# Interface mutations in a minibinder against a bacterial DUF1820 domain-containing protein

The starting design was a 75-residue helical minibinder that rested its first and third helices against a bacterial DUF1820 domain-containing protein. All structures and outcomes described here were computed, not measured.

Target sequence: MTGKTLYRVTFLSHGKVYALYARQVESGRLWGFVEVSDLVFDIHDGLVVDPTEERLRDEFAGTRTLHLPMQSVLRVEEVEKKGPSAIRDATTGEAVVTPFPVPARPR

Starting binder sequence: SEEERERAELERAKQQVDIMVFLFGRDPRFRDLVLELKRKFDEFAEKNKDAEAVKAFFLKKYDEFGKEWYKRLKQ

Here is the predicted structure of the unmutated complex.
């Protein structure tokens, strides 16, 4: 019942603000990095289709550990249950939904 | 506007301190160090509303923390 901690991580990448859910958030091996791993996407149901969840699952499908510069991390919240994942334009704040996955790459 | 940008920069610095408290406040090796950083940052930010001054203060404390982090992990 207890024993699975869940975090909501909000970070900036390539002009977009992401909010993802993960089970691990730790300081990195190198100073200045946050390591986020064990990402959680709500698409097991099959009965509820969320294009944003599918888009983000696909974007991060090959990622075991996301290494974020700490200055790109806006907020980390320990939460009791998963809410909606999100991706928004950093300038306008509008939701971003694309027909194709956009790779997350640091610049 | 200039005021909105300055407010956003101040909020960013506060967010970064909160991230550090999250990461290092759970670690007994660094808990007192990161809580002292937060205390000094909050005190400085209350007295100084200049976003550049607050950002510079944070970067200085961030760098000092990183040096101590490396020192303690290498021991």
């Amino acid at each position: 019942m207890t024993g699975k901690t869940l975090y909501r991580v909000t970070f900036l990448s390539h002009g977009k603000v992401y909010a993802l859910y993960a089970r691990q958030v730790e300081s990195g091996r190198l100073w200045g990095f946050v390591e986020v791993s064990d990402l959680v996407f709500d698409i097991h149901d099959g009965l509820v289709v969320d294009p944003t969840e599918e888009r983000l699952r696909d974007e991060f499908a090959g990622t075991r550990t996301l290494h974020l510069p700490m200055q790109s991390v806006l907020r980390v919240e320990e939460v009791e249950k998963k809410g909606p994942s999100a991706i928004r334009d950093a300038t306008t704040g509008e939701a971003v939904v694309t027909p194709f996955p956009v790779p997350a790459r640091p610049r | 506007s200039e005021e909105e940008r300055e407010r956003a920069e101040l909020e960013r610095a506060k967010q970064q301190v909160d991230i550090m408290v999250f990461l290092f406040g759970r670690d007994p090796r660094f808990r007192d160090l990161v809580l002292e950083l937060k205390r000094k940052f909050d005190e400085f930010a209350e007295k100084n509303k200049d976003a550049e001054a607050v950002k510079a203060f944070f970067l200085k404390k961030y760098d000092e923390f990183g040096k101590e982090w490396y020192k303690r992990l290498k021991q």

On binder helix 1, R12 and Q16 hydrogen-bonded to the target backbone, while I19, M20, F22, L23 and F24 covered a largely nonpolar surface. Helix 3 gathered Y62, F65, W69 and Y70 around the target's loop residue W31. Each mutant was compared with the parent sequence, the best design at that point.

## 1. Mutant R12Y

In helix 1, R12 hydrogen-bonded to the backbone of target Q71 and lay against target L74. R12Y made for a better predicted binder and was carried forward. The tyrosine preserved both interactions and also reached target V97, P99 and F100, suggesting that its ring suited this nonpolar loop.

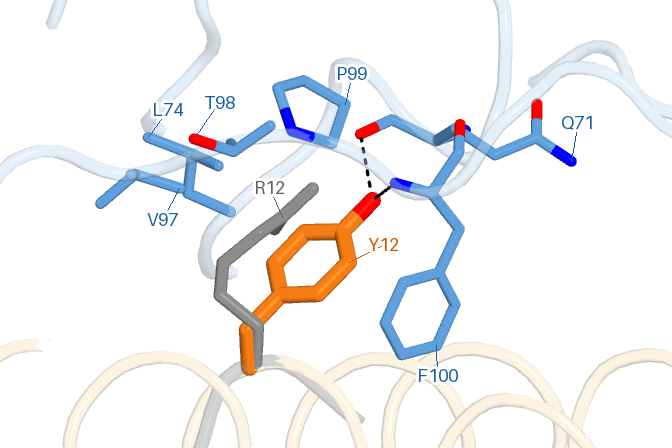
R12Y, with the old binder overlaid on the new pose, shows the old side chain in gray, the new in orange, and target Q71, L74, V97, P99 and F100 in blue. The close-ups each come from a single predicted structure, whose polar contacts are dashed; the description keeps to bonds found in a majority of the models.

## 2. Mutant F65Y/K67F

In helix 3, F65 touched target W31 and K67 touched target P106. Together, F65Y and K67F greatly weakened predicted binding and were discarded. The binder could no longer be placed reliably. Burying a hydroxyl beside W31 may have been costly, but neither mutation was tested alone.

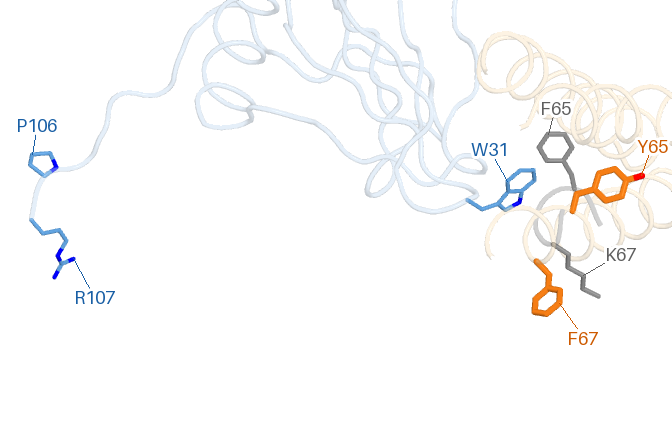
F65Y and K67F are shown with target W31, P106 and R107.

## 3. Mutant F22W/F65E

Binder F22 sat on the target's strand residues Y7, V25 and V76, while F65 met target W31. F22W with F65E was predicted to render the binder far less potent, and the parent sequence was kept. In a shifted pose, W22 retained only Y7, E65 scarcely reached W31, and binder Y12 and Q16 lost hydrogen bonds to target Q71 and M70, respectively. An oversized ring, a charge in nonpolar surroundings, or both could have been responsible.

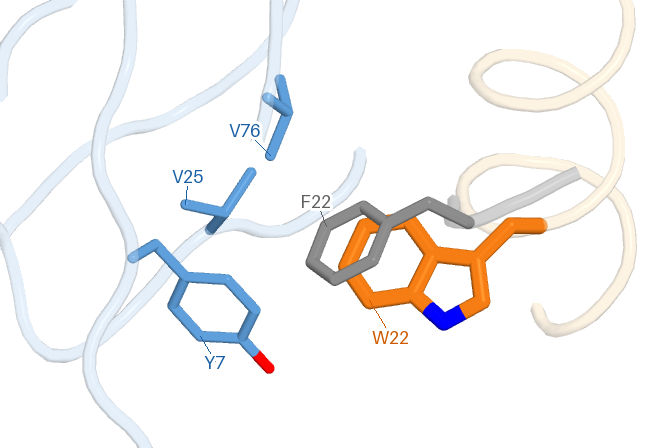
F22W is shown with target Y7, V25 and V76.

## 4. Mutant A13R/F24K

In helix 1, A13 contacted target F100, and F24 lay against target S27 and W31. Carrying A13R and F24K, the modelled complex appeared far less stable, and the pair was dropped. No dependable pose emerged. Both mutations brought positive charge to nonpolar contacts, where shedding water was probably unfavorable.

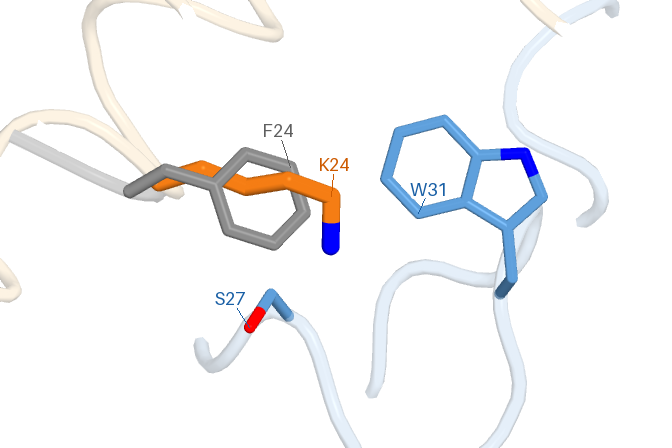
F24K is shown with target S27 and W31.

## 5. Mutant L23R/Y70R

Binder L23 rested on target E26, S27 and V34, and binder Y70 on target W31 and P106. Introducing L23R and Y70R was a large setback for predicted binding, and neither was retained. The binding geometry became uncertain. Despite the nearby acidic E26, arginine may have fitted poorly in the leucine's space, although Y70R could also have contributed.

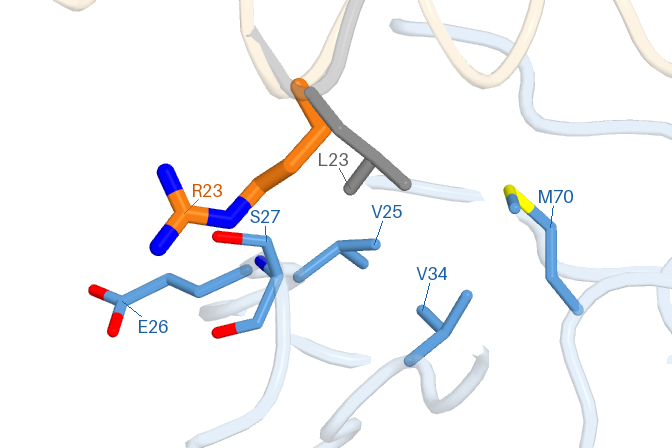
L23R, overlaid on the earlier pose, is shown with target V25, E26, S27, V34 and M70.

## 6. Mutant Q16S/G66L

Binder Q16 hydrogen-bonded to the backbone of target M70 and V73, while G66 in helix 3 grazed target W31 and P106. Once Q16S and G66L were in the sequence, expected affinity was much lower, so the parent sequence stood. No reliable arrangement was found. Serine may have been too short to reach the target backbone, or leucine too large for the glycine's place.

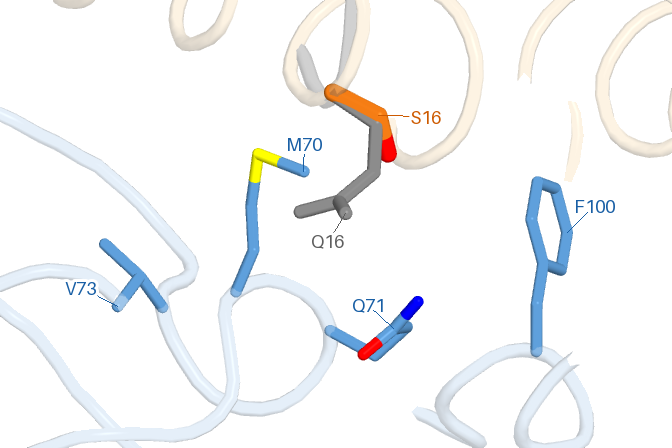
Q16S, overlaid on the earlier pose, is shown with target M70, Q71, V73 and F100.

## 7. Mutant Q15E

Q15 in helix 1 only brushed the target's strand residues L74 and R75. Q15E made for an essentially unchanged binder in the predictions and was not adopted. The glutamate formed a salt bridge with R75, whose benefit was perhaps offset by the cost of partly desolvating the charges.

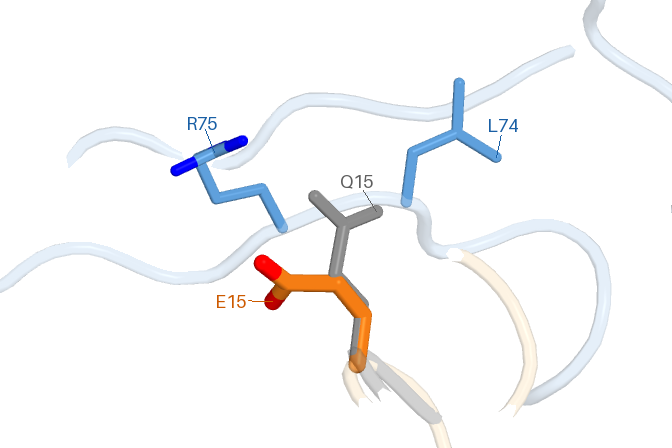
Q15E is shown with target L74 and R75.

## 8. Mutant K55L/Y62F

In helix 3, K55 contacted target F100, and Y62 contacted target W31, M70 and P103. K55L with Y62F had no appreciable effect on predicted binding, and the parent sequence remained. L55 made no lasting target contact, and binder Y12 lost F100. F62 exchanged P103 for target G32 but held W31 and M70, which apparently did not require the hydroxyl.

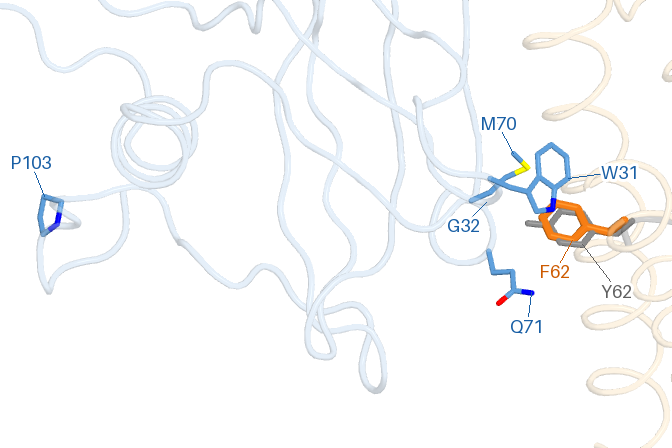
Y62F is shown with target W31, G32, M70, Q71 and P103.

## 9. Mutant Y70I

Binder Y70 lay against target W31 and P106. Y70I was predicted to leave the binder about equally potent and was not kept. The isoleucine had no persistent target partner, and binder M20 also parted from W31. The other aromatic residues around W31 may have been sufficient.

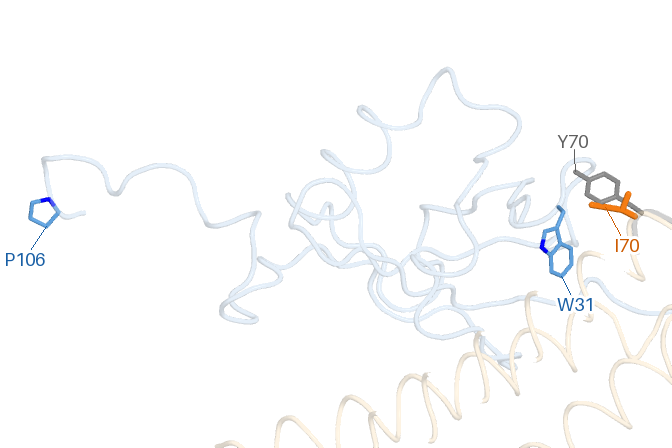
Y70I is shown with target W31 and P106.

## 10. Mutant Y62F/W69F

In helix 3, Y62 touched target W31, M70 and P103, while W69 covered target R29, L30 and W31. Carrying Y62F and W69F, the modelled complex appeared more stable, and this mutant became the parent sequence. F62 kept W31 and M70, and F69 kept R29 and W31. Elsewhere, binder L23 reached target M70, binder L73 met R29, and binder Y70 hydrogen-bonded to the W31 backbone, although binder M20 lost W31. The reduced bulk plausibly let helix 3 settle more snugly against the loop.

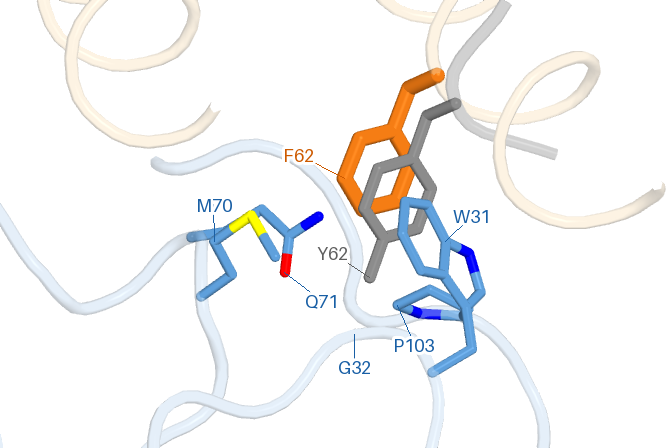
Y62F is shown beside target W31, G32, M70, Q71 and P103.

## 11. Mutant L73M

Near the end of helix 3, L73 leaned on target R29. L73M was a neutral change for predicted binding and was set aside. Methionine made the same contact, suggesting that either nonpolar side chain could serve.

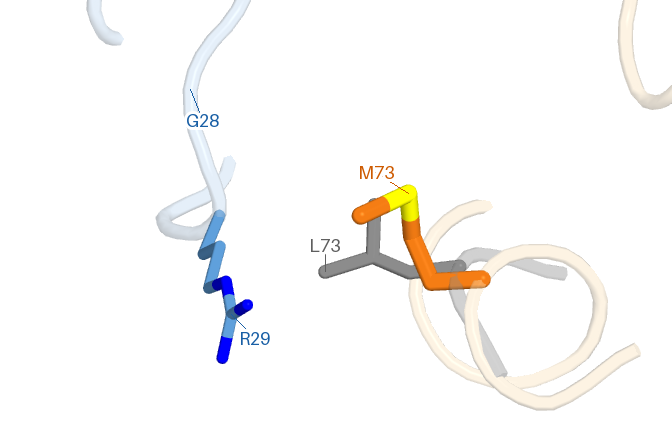
L73M is shown with target G28 and R29.

## 12. Mutant Y12R

Binder Y12 hydrogen-bonded to the backbone of target Q71 and F100 and touched target L74, V97, P99 and F100. With the reversion Y12R in place, expected affinity was about unchanged, and tyrosine stayed. Arginine kept Q71 and L74 and gained a hydrogen bond to the target V73 backbone, but gave up the other contacts, while binder F58 and L59 lost F100. The new bond may have compensated, and tyrosine's earlier advantage seemed to depend on the surrounding sequence.

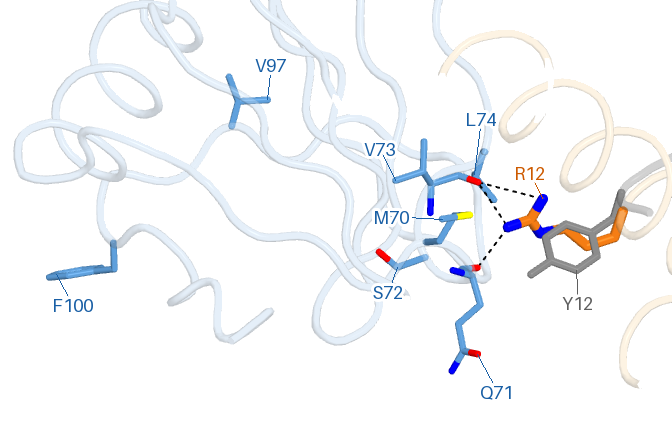
Y12R is shown with target Q71, V73, L74, V97 and F100.

## 13. Mutant E3A/K40E

Neither E3 in helix 1 nor K40 in helix 2 consistently touched the target. E3A and K40E made for a comparable predicted binder and were not carried forward. The replacements also stayed out of the interface, which probably explained the result.

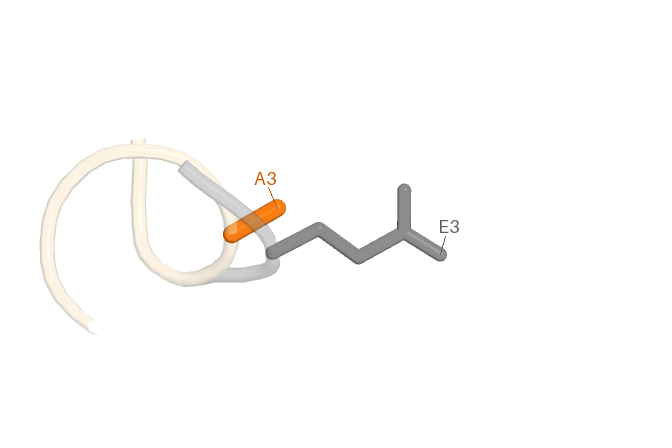
E3A is shown with no target residue near enough to draw.

## 14. Mutant Q16V/G66L

Binder Q16 now hydrogen-bonded to the target V73 backbone and touched target F100, while G66 skimmed target W31. Q16V with G66L sharply weakened predicted binding and was rejected. The complex had no trustworthy pose. Valine's side chain cannot form hydrogen bonds, but both mutants at position 16 also carried G66L, so crowding by leucine was an equally plausible cause.

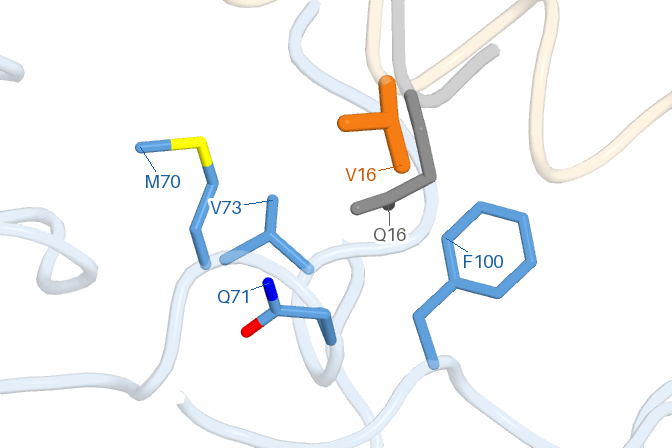
Q16V, overlaid on the earlier pose, is shown with target M70, Q71, V73 and F100.

## 15. Mutant E9S/Q15W

In helix 1, E9 rested against target V97, and Q15 lightly touched target L74 and R75. E9S with Q15W was predicted to render the binder much less potent, and both were discarded. W15 lay against R75, but S9 disengaged, binder Y12 lost target V97 and P99, and binder F58 lost target F100. Either mutation could have loosened the hold on this loop.

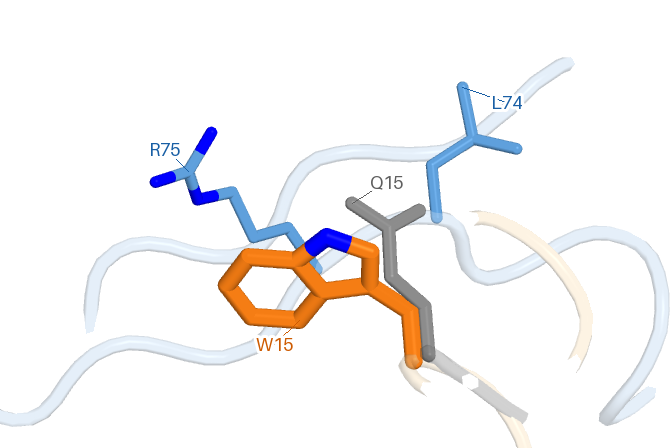
Q15W is shown with target L74 and R75.

## 16. Mutant F62Y

Binder F62 contacted target W31 and M70. Carrying F62Y, the modelled complex appeared about as stable as that of the parent sequence, which was retained. Tyrosine made the same contacts. The hydroxyl thus seemed unimportant, pointing to W69F as the likely source of the gain in mutant 10.

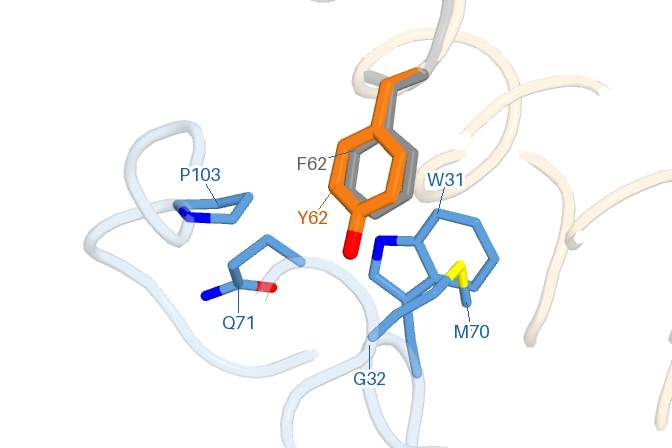
F62Y is shown with target W31, G32, M70, Q71 and P103.

## The final design and the target's preferences

The best design was mutant 10, which carried R12Y, Y62F and W69F. It was predicted to bind far better than the starting design, with a confidently modelled interface.

Final binder sequence: SEEERERAELEYAKQQVDIMVFLFGRDPRFRDLVLELKRKFDEFAEKNKDAEAVKAFFLKKFDEFGKEFYKRLKQ

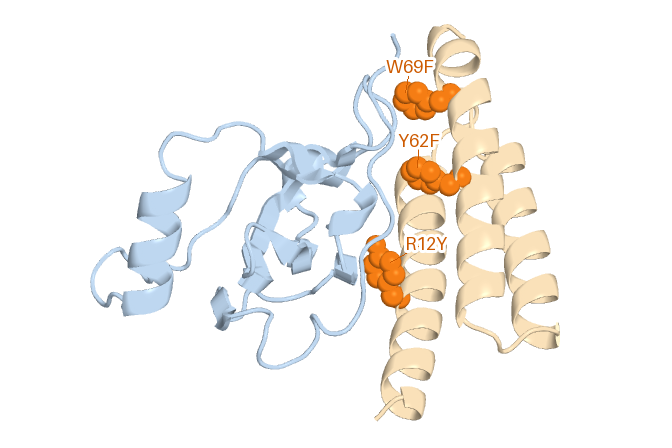
The final complex is shown with the target in pale blue, the binder in pale orange, and side chains that differ from the start as orange spheres.

The predictions favored aromatic binder residues around target W31: phenylalanine at 24 and 65, phenylalanine or tyrosine at 62, and phenylalanine over tryptophan at 69. Along helix 1, they favored keeping nonpolar I19, F22 and L23 against the target, with the Q16 amide bonded to the backbone of target V73. Binder E9, Y12, K55, F58 and L59 engaged the target loop from V97 to P101, although arginine served about as well at 12 in the final sequence.

The predictions disfavored mutants that put charge at binder positions 13, 23, 24 or 65, enlarged 22, 65 or 66, shortened 16, or combined E9S with Q15W. These warnings all came from paired mutations, so individual blame remained uncertain. A salt bridge to target R75 brought no predicted gain, and the overall preference was for closely fitting nonpolar side chains supported by hydrogen bonds to the target backbone.